# Nanobody variants against a DjlA N-terminal domain-containing protein

Target, a co-chaperone DjlA N-terminal domain-containing protein from Rhodospirillales: MRQELQEIKVHIYEDGSISESELRLLRGLFAGGFGEEEAALLLDLNNVLSGEGLPEAFADLFVEMLAGYVVVDGAIDAARWEWMRSTMLNDNVIDAIELRLLGEIAARAKFVPDSLARYLK

Starting nanobody, numbered sequentially along the chain: DVQLVESGGGLVQPGGSLRLSCAASGRTFSNYPMGWFRQAPGKEREFVVAIGSDGSTLDAVSLEGRFTISRDNAKNTVYLQINSLRPEDTAVYYCASTRRRSPEALYYGIGKFYWGQGTLVTVSS

Here is the predicted structure of the unmutated complex.
């Protein structure tokens, strides 16, 4: 993980929360590129801070960036979806932000695979 | 509904080694991180080491690699190998677990933990 992402992760975890200034910094870093490391950072932040008062603006950023990472031109990228599913959903516990993300992926995709559809009722 | 039981503590000489065990029950162990903490007399409980469900580890930097964590998911057990024991390692050692999926939750103290009762390690000449 590149040093800028590692530094902000440590700062956030030491505080136990995500500030507005940290959210602005994340958005700026992501505007410069959003790949595997950035996606992994968002999954980790949500996992560690789940239930600890994550701000709505974080939920917005989480859903916006990860849905865009998984759905390319209306098609779900199979490798990215499998990586995200196995990382985020492997214990059958889904939090509200994760469920919102799954809904957004389904809304953007031309075809929804069964591996996603089973979480949406 | 998670229960953690530590064992393996005792009296050891400086320079010796000890292996602590923590047996977990009550839920699927393999999906969750586990960790070790210790509390020396008159001090606050401090993080020692944690292991994730994927086998990745986080160590307290001050312990200089003398503490090695491992897990046996088939036995629902986590181990702490302590080498080159020093008198300052005298403490009650606690096993901990969390419902968070990342061991960073244990390292940074985020959320609620399940705790064992502890096992005493005494290092004395």
């Amino acid at each position: 993980m590149r040093q800028e992402l590692q530094e902000i992760k440590v700062h956030i975890y030491e505080d136990g929360s995500i500030s507005e200034s940290e959210l602005r910094l994340l958005r700026g870093l992501f505007a410069g590129g959003f790949g595997e490391e950035e996606a992994a950072l968002l999954l980790d932040l949500n996992n560690v801070l789940s239930g600890e008062g994550l701000p709505e603006a974080f939920a917005d950023l989480f859903v916006e960036m990860l849905a865009g990472y998984v759905v390319v031109d209306g098609a779900i990228d199979a490798a990215r979806w499998e990586w995200m599913r196995s990382t985020m959903l492997n214990d059958n516990v889904i939090d509200a932000i994760e469920l919102r993300l799954l809904g957004e992926i389904a809304a953007r995709a031309k075809f929804v695979p069964d591996s996603l559809a089973r979480y949406l009722k | 509904d998670v229960q953690l039981v530590e064992s393996g503590g005792g009296l050891v000489q400086p320079g010796g080694s000890l292996r602590l065990s923590c047996a977990a029950s009550g839920r699927t162990f393999s999906n969750y991180p586990m960790g070790w903490f210790r509390q020396a007399p008159g001090k606050e409980r401090e993080f020692v080491v944690a292991i994730g469900s994927d086998g990745s580890t986080l160590d307290a930097v001050s312990l200089e690699g003398r503490f090695t964590i491992s897990r046996d998911n088939a036995k629902n057990t986590v181990y702490l190998q302590i080498n080159s024991l020093r008198p300052e390692d005298t403490a009650v050692y606690y096993c901990a677990s969390t419902r968070r999926r990342s061991p960073e939750a244990l390292y940074y103290g985020i959320g609620k933990f399940y705790w064992g009762q502890g096992t005493l390690v005494t290092v004395s000449s």

All structures and outcomes here were computed, and none was confirmed by experiment.

## Y108L

Y108L against the target: predicted to be strongly unfavorable. The nanobody's Tyr108, in CDR3, had rested against Tyr13 and Glu14 on a target helix. With leucine, no reliable binding pose emerged. Leucine is hydrophobic but lacks a broad, flat ring, which this surface may have needed.

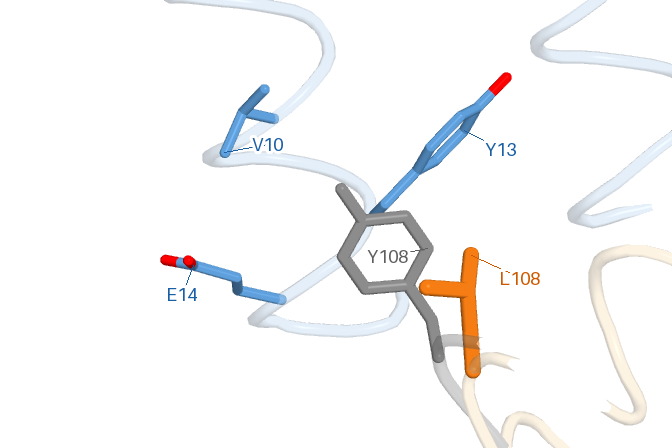
Y108L beside target Val10, Tyr13 and Glu14, with the old side chain gray, the new one orange and target residues blue. Dashes in these pictures mark polar contacts in a single prediction; a bond that most other predictions lack is treated as absent in the text.

## I110R

I110R was flagged as probably far looser than the incumbent, the best design so far. Ile110 of CDR3 had nestled among target Tyr13, Val48, Leu49 and Glu52. Arginine could in principle pair with Glu52, but the complex became uncertain, suggesting that a long, charged side chain suited this mostly hydrophobic site poorly.

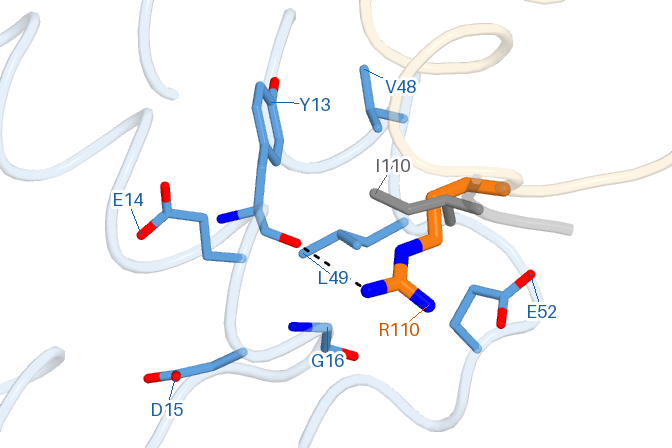
I110R with target Tyr13, Val48, Leu49 and Glu52.

## R101K and E104A

R101K with E104A was likely a setback. In CDR3, Arg101 had lain against target Asn47, hydrogen-bonded to it through the backbone, and formed salt bridges with target Asp91 and Glu98. The nanobody's Glu104 had paired with target Lys9 and touched Tyr13, though near the like-charged Asp44. Lysine kept the charge at 101, while alanine gave up both charge and bulk at 104. The variant had no dependable pose, and the two effects could not be separated.

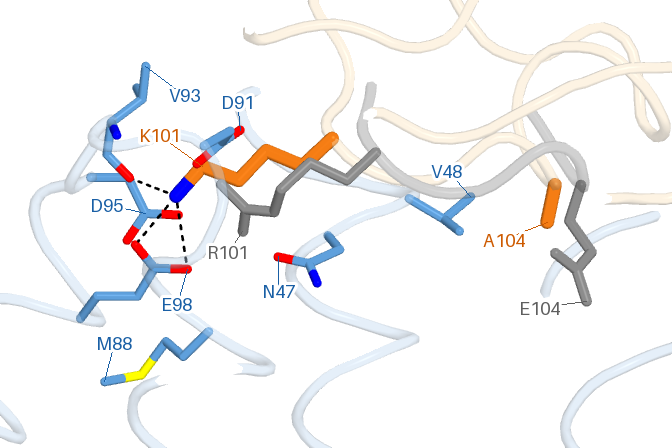
R101K and E104A, with target Asn47, Asp91 and Glu98 among the residues shown.

## R101N

The R101N variant's affinity probably sank far below the incumbent's, and its placement on the target was unresolved. Asparagine is short and neutral, so it could not replace the salt bridges to target Asp91 and Glu98. This acidic patch seemed to call for reach and positive charge.

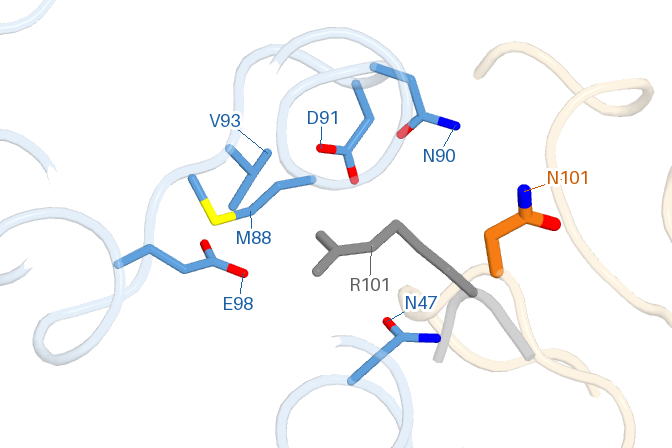
R101N near target Asn47, Asp91 and Glu98.

## S56I and Y108R

My guess was that S56I with Y108R greatly weakened binding. Ser56, in CDR2, had made no consistent contact, whereas Tyr108 had covered target Tyr13 and Glu14. No credible pose remained. Losing the ring was the more plausible cause, even with Glu14 available to pair with arginine, but S56I was not tested alone.

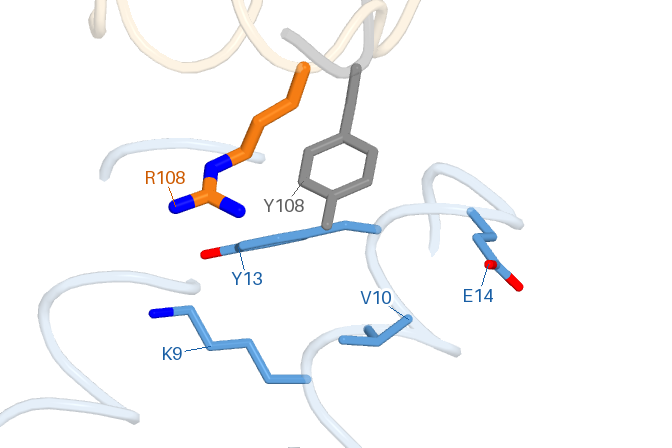
Y108R beside target Lys9, Val10, Tyr13 and Glu14.

## Y108S and G111Q

Predicted affinity class for Y108S with G111Q: severely compromised. Serine removed most of the side chain that had met target Tyr13 and Glu14. Gly111 of CDR3 had only grazed target Glu52, but replacing a glycine can restrict a loop's shape. Either mutation could explain why the complex was left undefined.

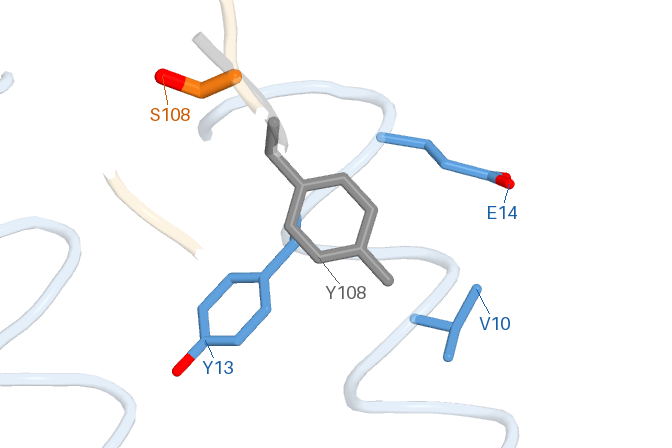
Y108S overlaid on the earlier design's pose, with target Val10, Tyr13 and Glu14.

## R101F and G111R

R101F with G111R against the target: predicted to be highly unfavorable. Phenylalanine offered bulk at 101 but no charge for target Asp91 and Glu98. An arginine at 111, potentially near target Glu52, evidently did not compensate and may have done harm itself. The variant could not be placed reliably.

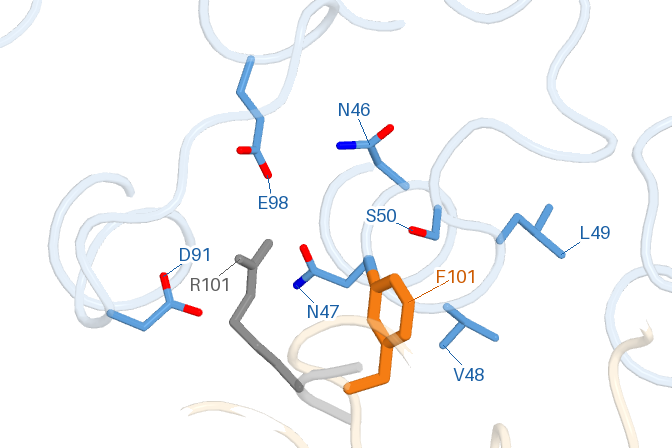
R101F with target Asn47, Asp91 and Glu98.

## I110V

I110V was flagged as probably much looser than the incumbent. Valine retained isoleucine's branched, hydrophobic character with just one carbon fewer, yet no trustworthy pose survived. The site formed by target Tyr13, Val48, Leu49 and Glu52 apparently needed filling closely, although the contacts alone did not explain so large a drop.

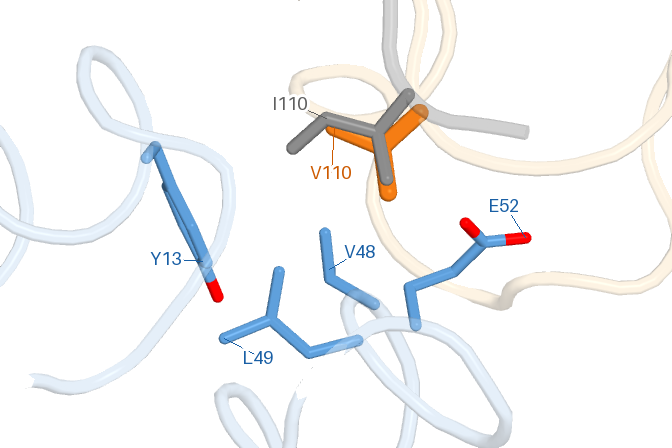
I110V among target Tyr13, Val48, Leu49 and Glu52.

## S102D and E104Y

S102D with E104Y was likely an improvement. Ser102 of CDR3 had hydrogen-bonded to target Asp44 and, through the backbone, to Asn47. Asp102 gave up those bonds, took over the salt bridge to target Lys9 from Glu104, and both touched and hydrogen-bonded to Tyr13. It also inherited the awkward proximity to Asp44. Tyr104 lay against target Val10 and Tyr13.

Elsewhere, the nanobody's Tyr108 gained contact with target Val10, and Arg101 traded its Asp91 salt bridge for a hydrogen bond to the backbone of target Thr87. Moving the acid to 102 may have freed 104 for a ring to cover the helix, though neither mutation was isolated. Both were carried forward.

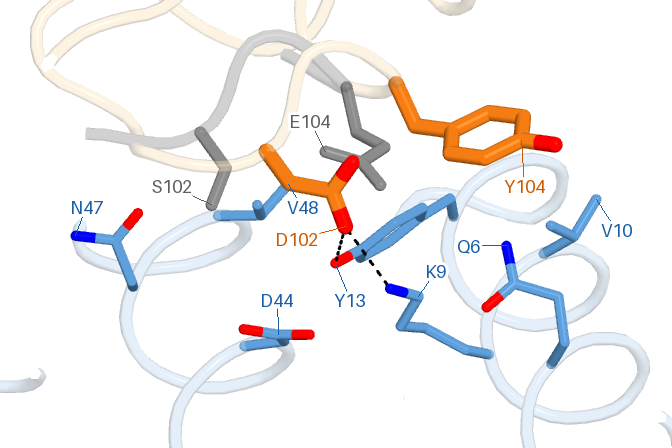
S102D and E104Y with target Lys9, Val10, Tyr13, Asp44 and Asn47.

## Y32L and D102N

Affinity with Y32L and D102N probably fell far below the incumbent's. Tyr32, in CDR1, had hydrogen-bonded to target Asp91, which leucine's side chain cannot do. Asparagine preserved the shape of Asp102 but not its charge, relieving repulsion from target Asp44 while sacrificing the Lys9 salt bridge. The pose became uncertain, and either loss could have been responsible.

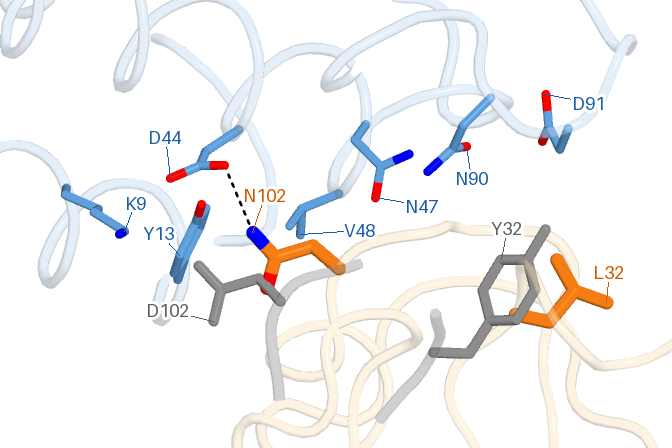
D102N and Y32L with target Lys9, Tyr13, Asp44 and Asp91.

## R99F and R101A

I expected from the prediction that R99F with R101A weakened binding sharply. Arg99 of CDR3 had formed a salt bridge with target Asp91, while Arg101 had lain along target Asn47 and bonded to the Thr87 backbone. No convincing complex formed. Removing two positive charges beside an acidic loop was a plausible cause, with each one's share unknown.

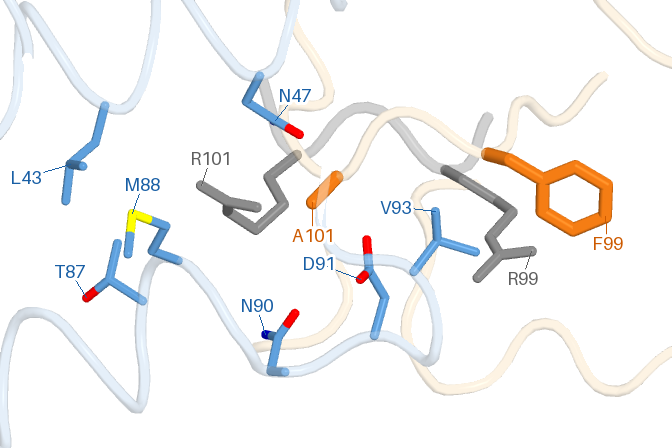
R101A and R99F near target Asn47, Thr87 and Asp91.

## Y108F

Predicted affinity class for Y108F: improved. Phenylalanine contacted the same target residues as tyrosine had: Val10, Tyr13 and Glu14. The contacts therefore did not explain the gain. Perhaps the ring did the useful work, while the hydroxyl cost energy to strip of water. Phe108 joined the incumbent.

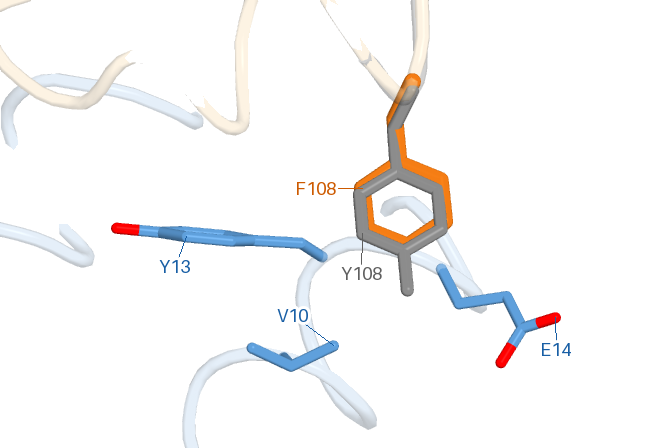
Y108F against target Val10, Tyr13 and Glu14.

## F108N and G111K

F108N with G111K against the target: predicted to be very unfavorable. A small polar amide replaced the ring covering target Val10, Tyr13 and Glu14, and lysine replaced the glycine at the edge of target Glu52. No stable placement was found. This fitted a need for an aromatic residue at 108, although Lys111 may have contributed.

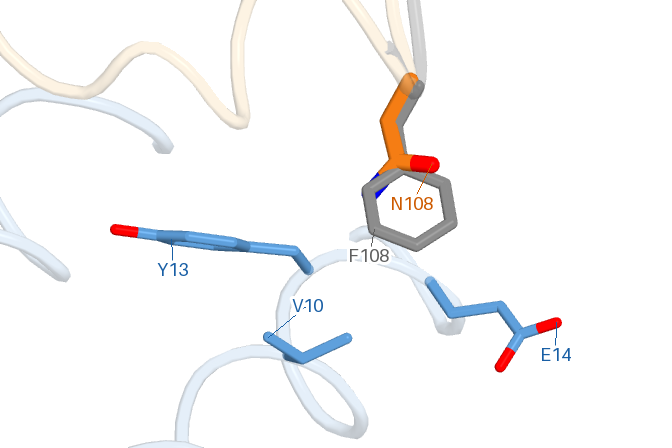
F108N superimposed on the earlier design's pose, with target Val10, Tyr13 and Glu14.

## N31F and R101K

N31F with R101K was flagged as probably tighter than the incumbent. In CDR1, Asn31 had merely brushed target Asn90, whereas Phe31 rested against both Asn90 and Asp91. Lys101 kept the contacts with target Asn47 but lost arginine's hydrogen bonds to the Leu43 and Thr87 backbones. Instead it bonded to Asn90 and the Met88 backbone, and restored the salt bridge from this position to Asp91.

Both mutations thus engaged the same target loop, and both were kept, though neither could be credited alone. The earlier setback with R101K may have reflected its partner, E104A, or the different surrounding sequence.

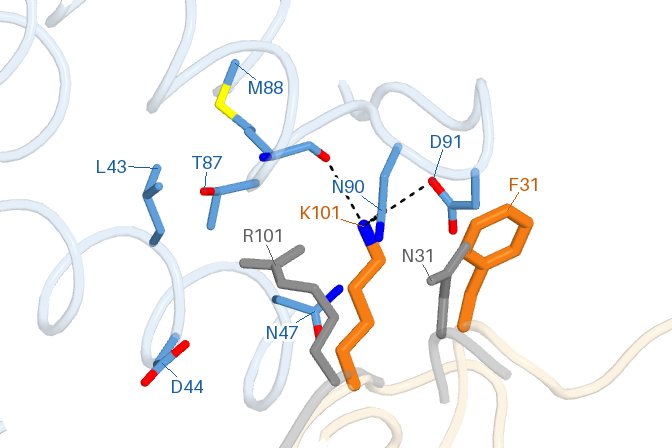
R101K and N31F with target Asn47, Met88, Asn90 and Asp91.

## D102F

D102F was likely a major setback, leaving no well-defined pose. Phenylalanine could offer neither Asp102's salt bridge to target Lys9 nor its hydrogen bond to Tyr13. Since serine had also been accommodated here, the site seemed to suit a small polar residue, and a ring may have crowded it.

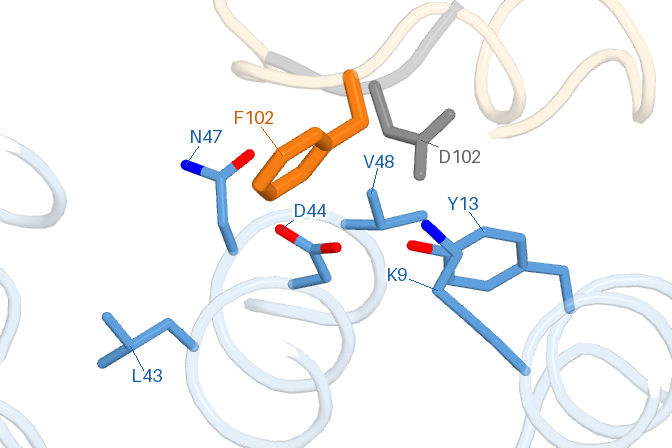
D102F laid onto the earlier design's pose, with target Lys9, Tyr13, Asp44 and Asn47.

## What the predictions favored

The best design combined N31F, R101K, S102D, E104Y and Y108F. It was predicted to bind far better than the starting nanobody, with a confidently modelled interface.

Final sequence: DVQLVESGGGLVQPGGSLRLSCAASGRTFSFYPMGWFRQAPGKEREFVVAIGSDGSTLDAVSLEGRFTISRDNAKNTVYLQINSLRPEDTAVYYCASTRRKDPYALYFGIGKFYWGQGTLVTVSS

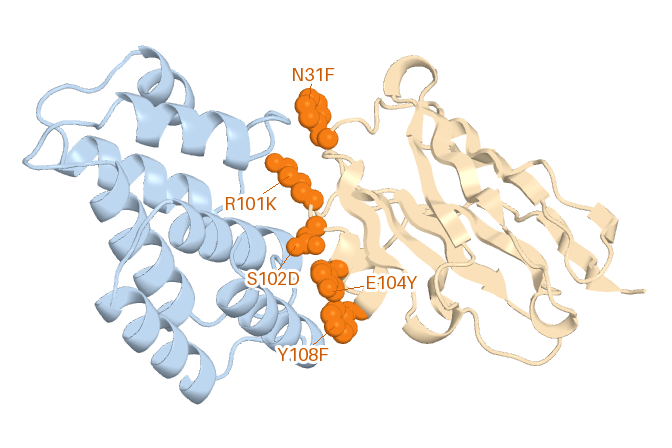
The final complex, with the target pale blue, the nanobody pale orange and the side chains that differ from the start as orange spheres.

The predictions favored covering the target helix around Tyr13 with aromatic residues at nanobody positions 104 and 108, phenylalanine being best of those tried at 108. Isoleucine at 110 filled the adjoining site at target Val48 and Leu49. A small polar residue suited 102, where aspartate, introduced with Tyr104, paired with target Lys9.

Around target Asn47, Asn90 and Asp91, they favored a long, positive side chain at 101, with lysine alongside Phe31 in the best design. The nanobody's Tyr32 also hydrogen-bonded to Asp91. Its Arg100, never varied, paired with target Glu52 and bonded to the Val48 and Ser50 backbones.

The changes to avoid, by these predictions, were removing the ring at 108, shortening or charging 110, neutralizing 101 and putting a bulky ring at 102. Replacing Tyr32, Arg99 or Gly111 also looked risky, but those positions were only ever changed together with another.